Target: DUF6950 domain-containing protein

Target sequence: MNRFRIVEATLARELAKPYAYGSADCFMLGCAFVDALTGSSLAGTYRGAYRTLAGAQRALRRRGHTSLVGFFAAELGQEPKGGAEARLGDLVILHLADGAEHVGVCLGARFVTKTERGRSDKGLADTIAAFHLG

Starting binder: SEEVKEIEEKIEKLFEELEELKRNAKNPKIRRKISRRLRAMKRLLRTFLEDAKDYGFSEDYFIEEMRQLYRNFKRIAEKLKREVEEE

Predicted starting complex, target first:
């Protein structure tokens, strides 16, 4: 299955899940894409490790990270790149109106994330970092 | 397609408008911000077109992403225009 089809299938599967911290949130969306494009087991590793936003932040700090950018740079062994350099299926870190970092995925011209209200599509101006997957 | 050509022309026109906006901006911080945004938008357009070719986007997906690209670029441009007007 080519990259476009993998991205389509992974996104559809993850968006079909009701939102839930620690199983079907934006971080787990990102983990699913890392797993689908690199063959890793991040989703399995982190599922159930937290159940709230505050729990997610504590889990991140227990692993020595103060930001999602830092976490994914270490996890993927990559320096972050800018959002304009993102390719289809790449993992992105977004800065949303709530002032927090969120995980999203590049769809080409849009960057999709998952929120308590469902799918949220963002643009170039909302990106703060990108990481290549695959 | 005819729509893709129209969107490309609109994007090119938007880039030209931003170059002019940059030349007219009085605040050097704003001029640098316009330059950075314009460079980023042009880079994303290039990577998007490469993705469409390399990964075989369906025609409907490509057209919809082109529409969204223009919409998002236009929003960035309008914000920059307001910043220049307020300097």
């Amino acid at each position: 299955m080519n990259r476009f089809r993998i991205v389509e299938a992974t996104l559809a599967r993850e968006l079909a899940k009701p939102y839930a911290y620690g199983s079907a949130d934006c971080f787990m969306l990102g983990c699913a894409f890392v797993d689908a494009l690199t063959g890793s087991s991040l989703a399995g590793t982190y599922r159930g490790a937290y159940r709230t936003l505050a729990g997610a932040q504590r889990a991140l700090r227990r692993r020595g990270h103060t930001s999602l950018v830092g976490f994914f740079a270490a996890e993927l062994g990559q320096e972050p790149k800018g959002g304009a350099e993102a390719r289809l299926g790449d993992l992105v870190i977004l800065h949303l109106a709530d002032g927090a970092e969120h995980v999203g995925v590049c769809l080409g011209a849009r960057f999709v994330t998952k929120t308590e209200r469902g799918r949220s599509d963002k643009g170039l101006a909302d990106t703060i970092a990108a990481f290549h997957l695959g | 397609s005819e729509e893709v050509k129209e969107i490309e022309e609109k994007i090119e026109k938007l880039f030209e408008e931003l170059e002019e906006l940059k030349r007219n901006a009085k605040n050097p911080k704003i001029r640098r911000k316009i330059s950075r945004r314009l460079r980023a938008m042009k880079r994303l357009l290039r990577t998007f077109l490469e993705d469409a070719k390399d990964y075989g986007f369906s025609e409907d997906y490509f057209i919809e992403e082109m529409r969204q690209l223009y919409r998002n670029f236009k929003r960035i441009a309008e914000k920059l225009k307001r910043e220049v007007e307020e300097e």

Every structure and effect described here came from a computed prediction of the interface, not from measurement.

## Variant 1: F48Y, L69A

Together, F48Y and L69A were computed to be strongly unfavorable relative to the starting design, which remained the reference. In binder helix 2, Tyr48 lay against target Gly108 as Phe48 had. In helix 3, Ala69 hardly reached target Ala109, which Leu69 had covered, and binder Thr47 lost its hydrogen bond to the target's Ala84 backbone. Thinner packing or the added hydroxyl could have been responsible.

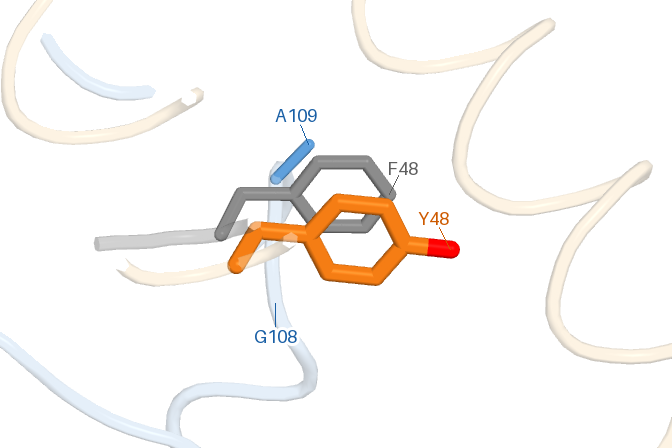
F48Y beside target Gly108 and Ala109, with the old side chain in gray, the new one in orange and target residues in blue. These views use one predicted model apiece and draw its polar contacts as dashes; a bond that most other predictions lack is treated as absent in the text.

## Variant 2: Q68M, L69I

The helix 3 swaps Q68M and L69I were also computed to be strongly unfavorable. Met68 added target Ala109 to the Arg110 contact made by Gln68, and Ile69 still met Ala109. However, binder Glu65 lost its hydrogen bond to the target's Arg110 backbone, and binder Ile76 left target Ala125. Isoleucine branches close to the backbone and may have changed how the helix sat.

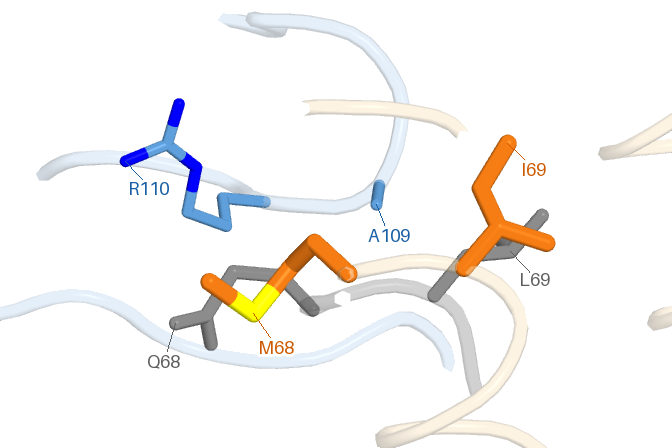
Q68M and L69I with target Ala109 and Arg110.

## Variant 3: D54E, Y61F

Combining D54E with Y61F had a large unfavorable computed effect. In helix 2, the longer Glu54 kept the charge of Asp54 but not its salt bridge to target Arg87, although binder Glu50 formed one. In helix 3, Phe61 packed against target Phe4 and Leu107 but lacked the hydroxyl needed for Tyr61's hydrogen bond to the Leu107 backbone. Both conservative swaps thus removed a polar contact.

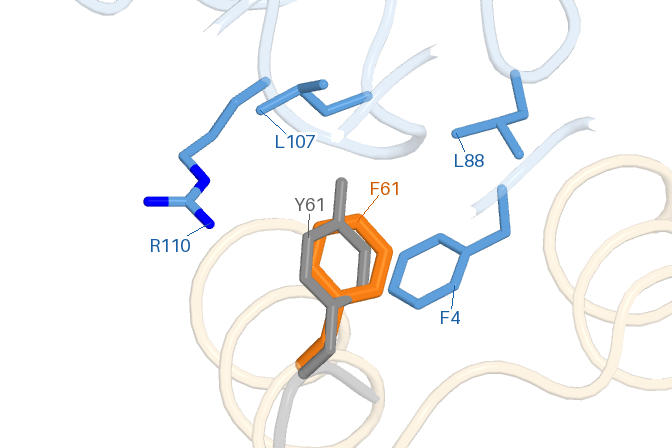
Y61F with target Phe4, Leu88, Leu107 and Arg110.

## Variant 4: F48Q, N72S

The variant carrying F48Q and N72S was computed to be strongly unfavorable. No reliable binding arrangement was predicted, so its contacts could not be read. In the reference, binder Phe48 rested on target Gly108, while Asn72 in helix 3 only grazed the target. Losing the nonpolar ring was a plausible but unproven cause.

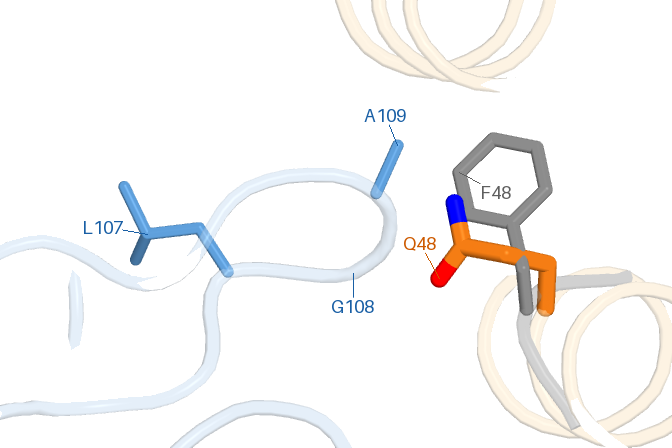
F48Q with target Leu107, Gly108 and Ala109.

## Variant 5: A40V, I76L

A40V with I76L came out strongly unfavorable in the computation. Val40 in helix 2 packed against target Leu124, which Ala40 had only brushed. In helix 3, Leu76 largely gave up the contact Ile76 had with target Ala125. This exchange of one nonpolar contact for another did not explain so large a change.

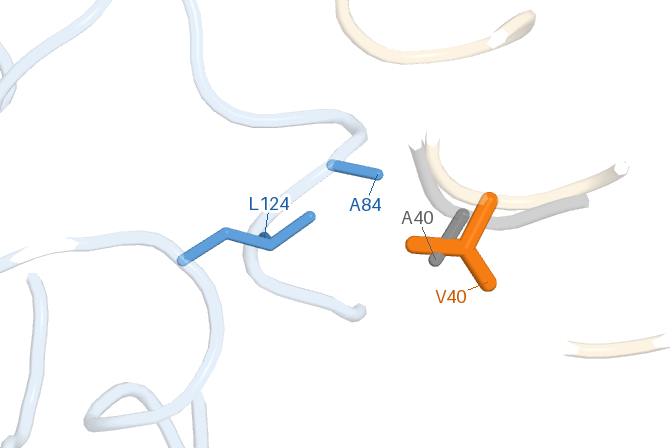
A40V with target Ala84 and Leu124.

## Variant 6: Y61D, Q68W

Y61D and Q68W were jointly computed to be unfavorable. Binder Asp61 still touched target Phe4, but lost the hydrogen bond to the Leu107 backbone and brought a negative charge near target Glu8. Binder Trp68 extended beyond target Arg110 to Ala109, Lys122 and Gly123. Repulsion and the missing bond may have outweighed that wider coverage.

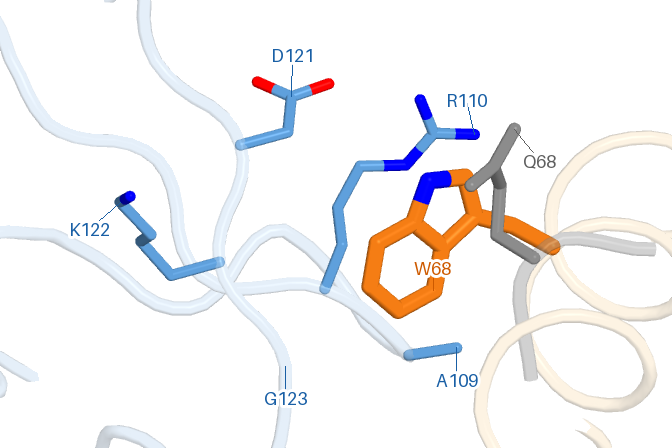
Q68W with target Ala109, Arg110, Lys122 and Gly123.

## Variant 7: L44Y, D51Y

The computed effect of L44Y with D51Y, both in helix 2, was unfavorable. Tyr44 kept Leu44's contacts with target Ala84 and Leu124 and hydrogen-bonded to the Gly108 backbone. Tyr51 stayed against target Arg87 and Leu88 but, being uncharged, could not replace Asp51's salt bridge to Arg87. Binder Arg43 and Thr47 also lost contacts at target Ala84, suggesting that the bulky rings shifted the helix.

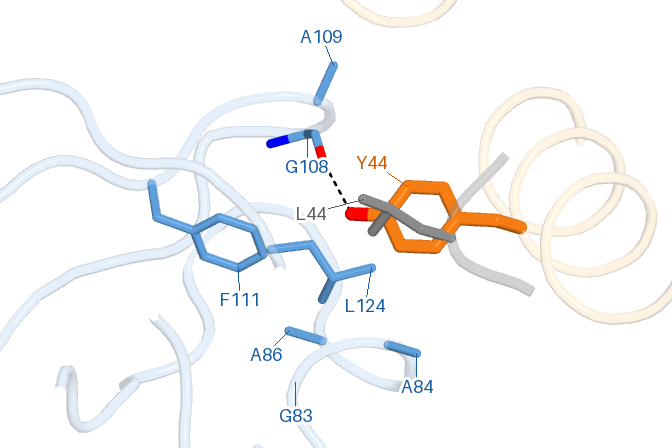
L44Y with target Ala84, Gly108 and Leu124.

## Variant 8: Y55L, F57Y

Y55L in helix 2 and F57Y in the following loop were computed to be unfavorable as a pair. Leu55 retained the packing on target Arg3 and Leu88 and gained a backbone hydrogen bond with Asn2, while Tyr57 still met target Phe4 and Leu88. The losses lay elsewhere: binder Leu44 and Thr47 gave up contacts with target Ala84, and binder Asp51 packed less on target Leu88.

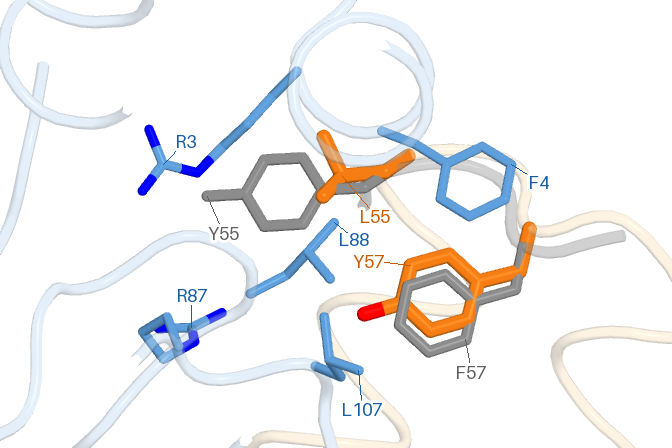
Y55L and F57Y with target Arg3, Phe4 and Leu88.

## Variant 9: R37M, S58P

R37M together with S58P was computed to be favorable, and this variant became the reference. In helix 2, Arg37 had no consistent partner, whereas Met37 lay against target Ala125. In the loop, Pro58 packed on target Phe4, which Ser58 had only skimmed. Both swaps put nonpolar groups against nonpolar surface, and proline may also have stiffened the loop, but their contributions were not separated.

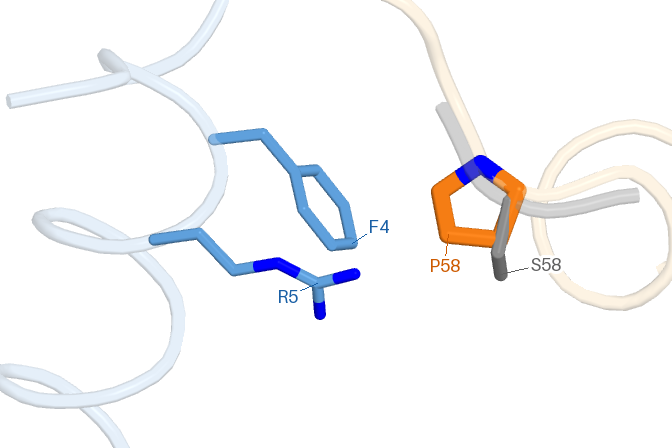
S58P with target Phe4 and Arg5.

## Variant 10: A40Y, R43Y

Against the new reference, the helix 2 swaps A40Y and R43Y were computed to be strongly unfavorable. Tyr40 packed on target Ala84 and Leu124, but Tyr43 scarcely reached Ala84 and lost Arg43's packing and salt bridge with target Glu85. Binder Leu44 left target Leu124, and binder Thr47 lost its bond to the Ala84 backbone. The rings may have crowded out their neighbors' contacts.

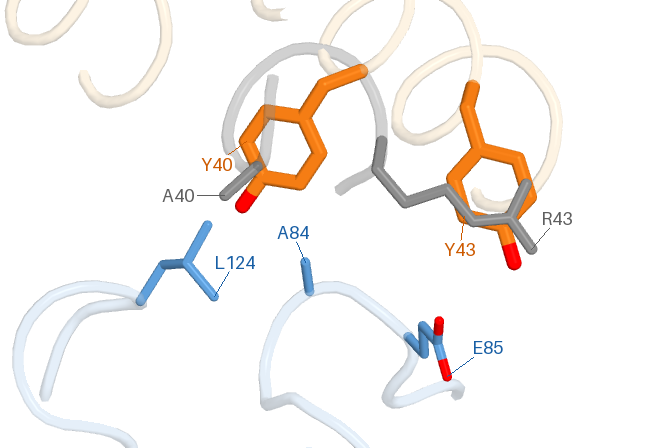
A40Y and R43Y with target Ala84, Glu85 and Leu124.

## Variant 11: M41I, F48N

An unfavorable effect was computed for M41I with F48N, both in helix 2. Ile41 did not hold Met41's contact with target Leu124. Asn48 hydrogen-bonded to the backbone of target Gly108 and Ala109, but packed only on Gly108, whereas Phe48 had covered both. Polar groups must shed water to form such bonds, which may have made them poor compensation for lost nonpolar packing.

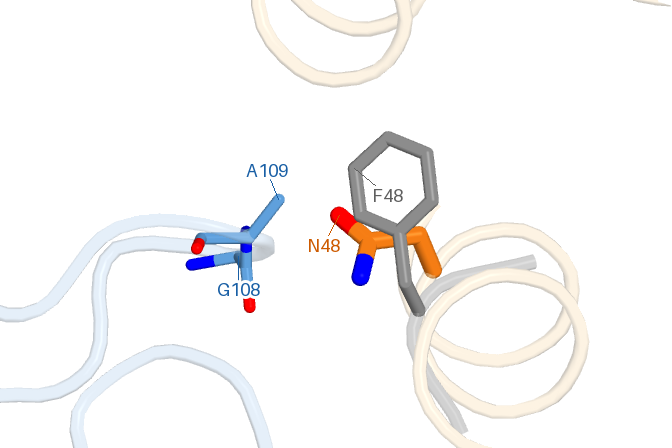
F48N with target Gly108 and Ala109.

## Variant 12: D51Y, Y55M

Pairing D51Y with Y55M was computed to be unfavorable. Binder Met55 kept the packing on target Arg3 and Leu88 and gained a main-chain hydrogen bond with Phe4. Binder Tyr51 still bonded to the target's Leu88 backbone, but the salt bridges from binder Asp51 and Asp54 to target Arg87 were both gone. As in variant 7, this suggested that Arg87 was better matched by an acid at position 51.

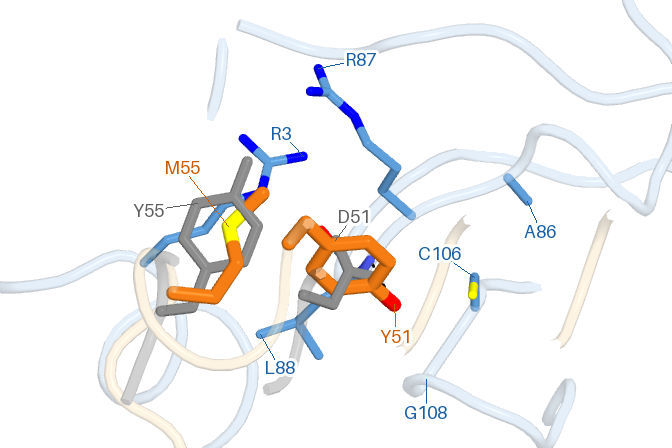
D51Y and Y55M with target Arg3, Arg87 and Leu88.

## Variant 13: R43I, P58T

R43I and P58T were computed to be about neutral together, so the reference stood. Binder Ile43 lost the salt bridge to target Glu85 but kept the packing on Ala84 and Glu85. Binder Thr58 met target Phe4 as Pro58 had, and binder Met37 gained contact with target Leu124. Unless the swaps offset each other, neither that salt bridge nor proline's rigidity was essential.

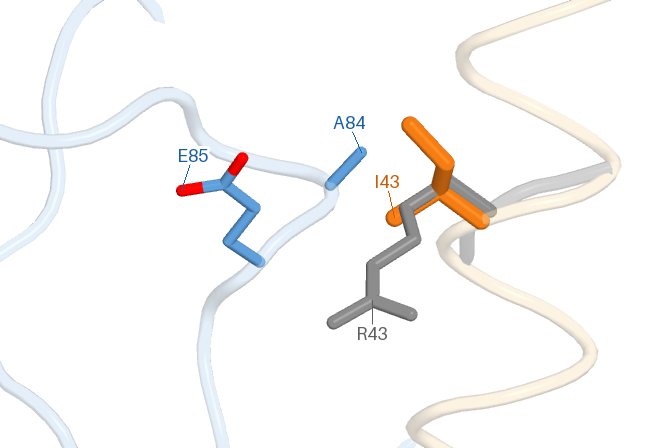
R43I with target Ala84 and Glu85.

## Variant 14: Y55R, I76M

With Y55R and I76M, the computed outcome was essentially unchanged, and neither swap was kept. Binder Arg55 still lay along target Arg3 and Leu88, though its positive charge now sat near that of Arg3. Binder Met76 reached target Leu124 as well as Ala125. This extra packing, and a new salt bridge from binder Glu50 to target Arg87, may have balanced the repulsion.

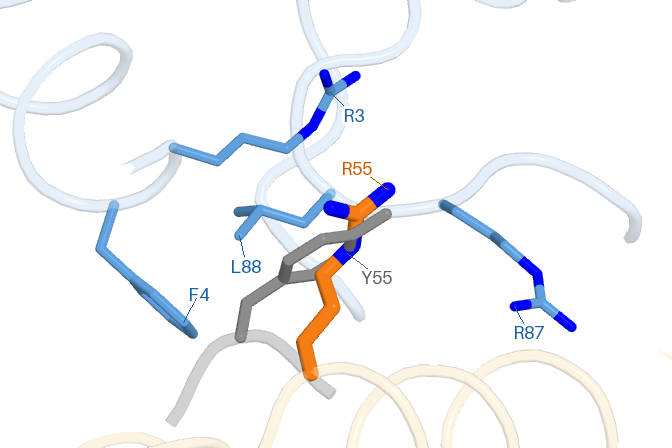
Y55R with target Arg3, Phe4, Arg87 and Leu88.

## Variant 15: L44K, L69M

L44K with L69M was computed to be roughly neutral and was not carried forward. Binder Lys44 kept Leu44's contacts with target Ala84 and Phe111, lost Leu124, and hydrogen-bonded to the backbone of Ala86 and Gly108. Its flexible chain apparently supplied packing while its amine found carbonyl partners. Binder Met69 covered target Ala109 as Leu69 had.

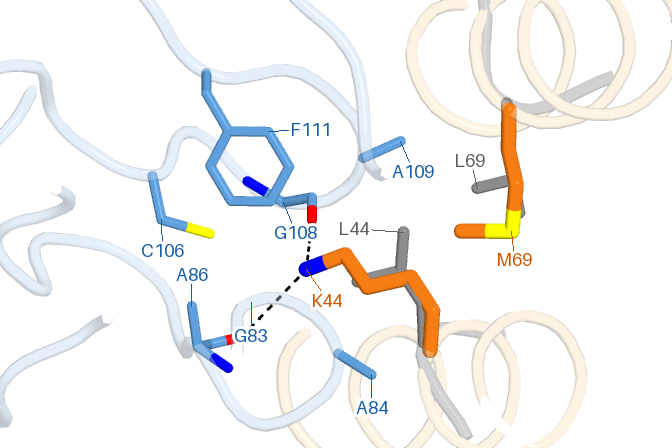
L44K and L69M with target Ala84, Ala86, Gly108, Ala109 and Phe111.

## Variant 16: L44Y, L69I

For L44Y with L69I, the computed effect was large and unfavorable. Binder Tyr44 kept Leu44's contacts and added packing and a backbone hydrogen bond at target Ala109, which binder Ile69 still touched. Only the packing of binder Thr47 on target Arg87 was lost, so the contacts left the result unexplained. Each swap had already appeared in an unfavorable pair, hinting at a poor fit of shape.

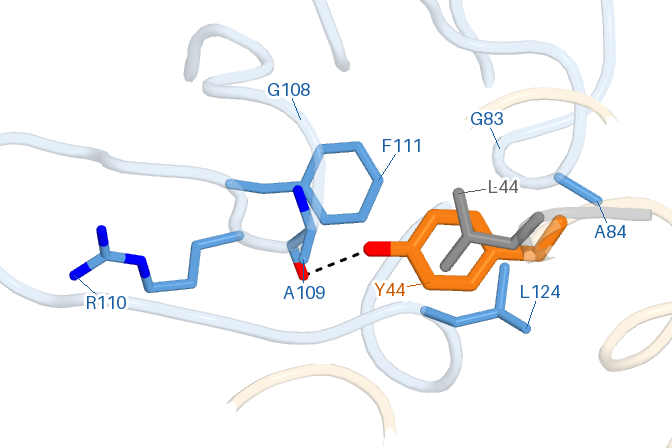
L44Y with target Ala84, Ala109, Phe111 and Leu124.

## Variant 17: R43K, F48Y

The swaps R43K and F48Y were together computed to be unfavorable. Binder Lys43 preserved Arg43's contacts, including the salt bridge to target Glu85, and binder Tyr48 covered target Gly108 and Ala109 as Phe48 had. Binder Asp51 lost its packing on target Leu88. These small differences gave no clear cause, though a partly buried hydroxyl at position 48 would also fit variant 1.

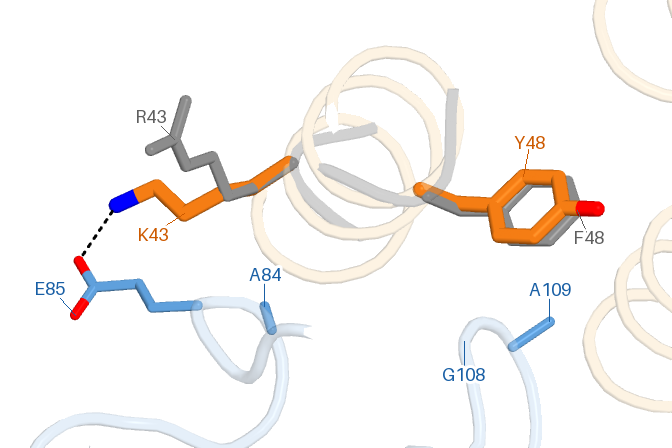
R43K and F48Y with target Ala84, Glu85, Gly108 and Ala109.

## Variant 18: F48L, Q68F

F48L combined with Q68F was computed to be favorable and replaced the reference. The smaller binder Leu48 stayed on target Gly108 but released Ala109. Binder Phe68 covered target Ala109, Arg110 and Gly123, where Gln68 had packed only on Arg110. Binder Glu50 gained a salt bridge to target Arg87, and binder Glu64 and Glu65 added contacts with target Arg110. The two side chains may have shared this surface better, though neither swap was tried alone.

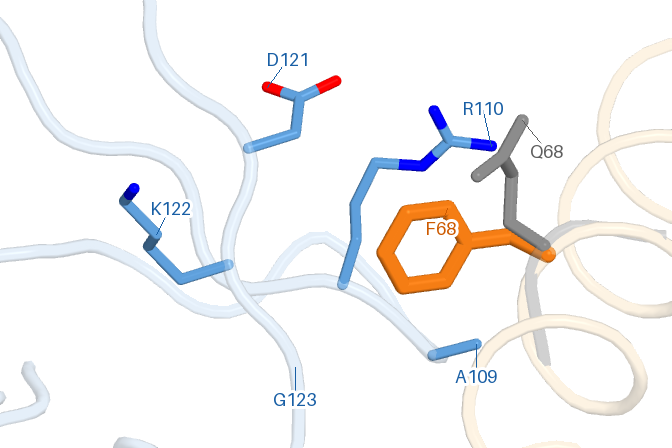
Q68F with target Ala109, Arg110, Lys122 and Gly123.

## The resulting design

Variant 18 was the best design overall, carrying R37M, F48L, S58P and Q68F. It was computed to be strongly favorable relative to the start, with a confidently predicted interface.

Final binder: SEEVKEIEEKIEKLFEELEELKRNAKNPKIRRKISRMLRAMKRLLRTLLEDAKDYGFPEDYFIEEMRFLYRNFKRIAEKLKREVEEE

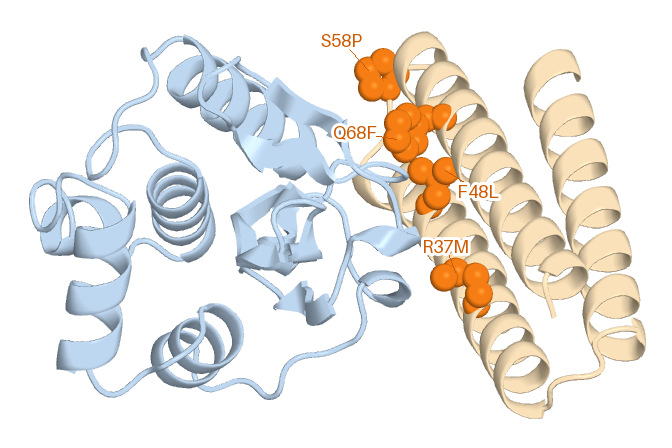
The final complex, with the target in pale blue, the binder in pale orange and the side chains that differ from the start as orange spheres.

## What the predictions favored

Because all swaps came in pairs, preferences at single positions were inferences. Around the target's loop from Leu107 to Arg110, the predictions favored nonpolar packing from binder Leu48, Phe68 and Leu69, with methionine tolerated at 69. Tyrosine, glutamine or asparagine at 48, and alanine or isoleucine at 69, appeared only in unfavorable variants.

Target Arg87 was best served by binder acids at 50, 51 and 54, and target Arg110 by binder Glu65. The predictions also favored keeping the hydrogen bonds from binder Tyr61 to the target's Leu107 backbone and from binder Thr47 to its Ala84 backbone. Every variant seen to lose either was unfavorable.

Near target Ala84, Leu124 and Ala125, the favored binder had a small residue at 40 and aliphatic chains at 37, 41, 44 and 76. Lysine was tolerated at 44, and isoleucine could stand in for Arg43, but the predictions argued against tyrosine at 40, 43 or 44. Around target Phe4 and Leu88, they favored the rings of binder Tyr55, Phe57 and Tyr61, with proline or threonine at 58, and no acid at 61 near target Glu8.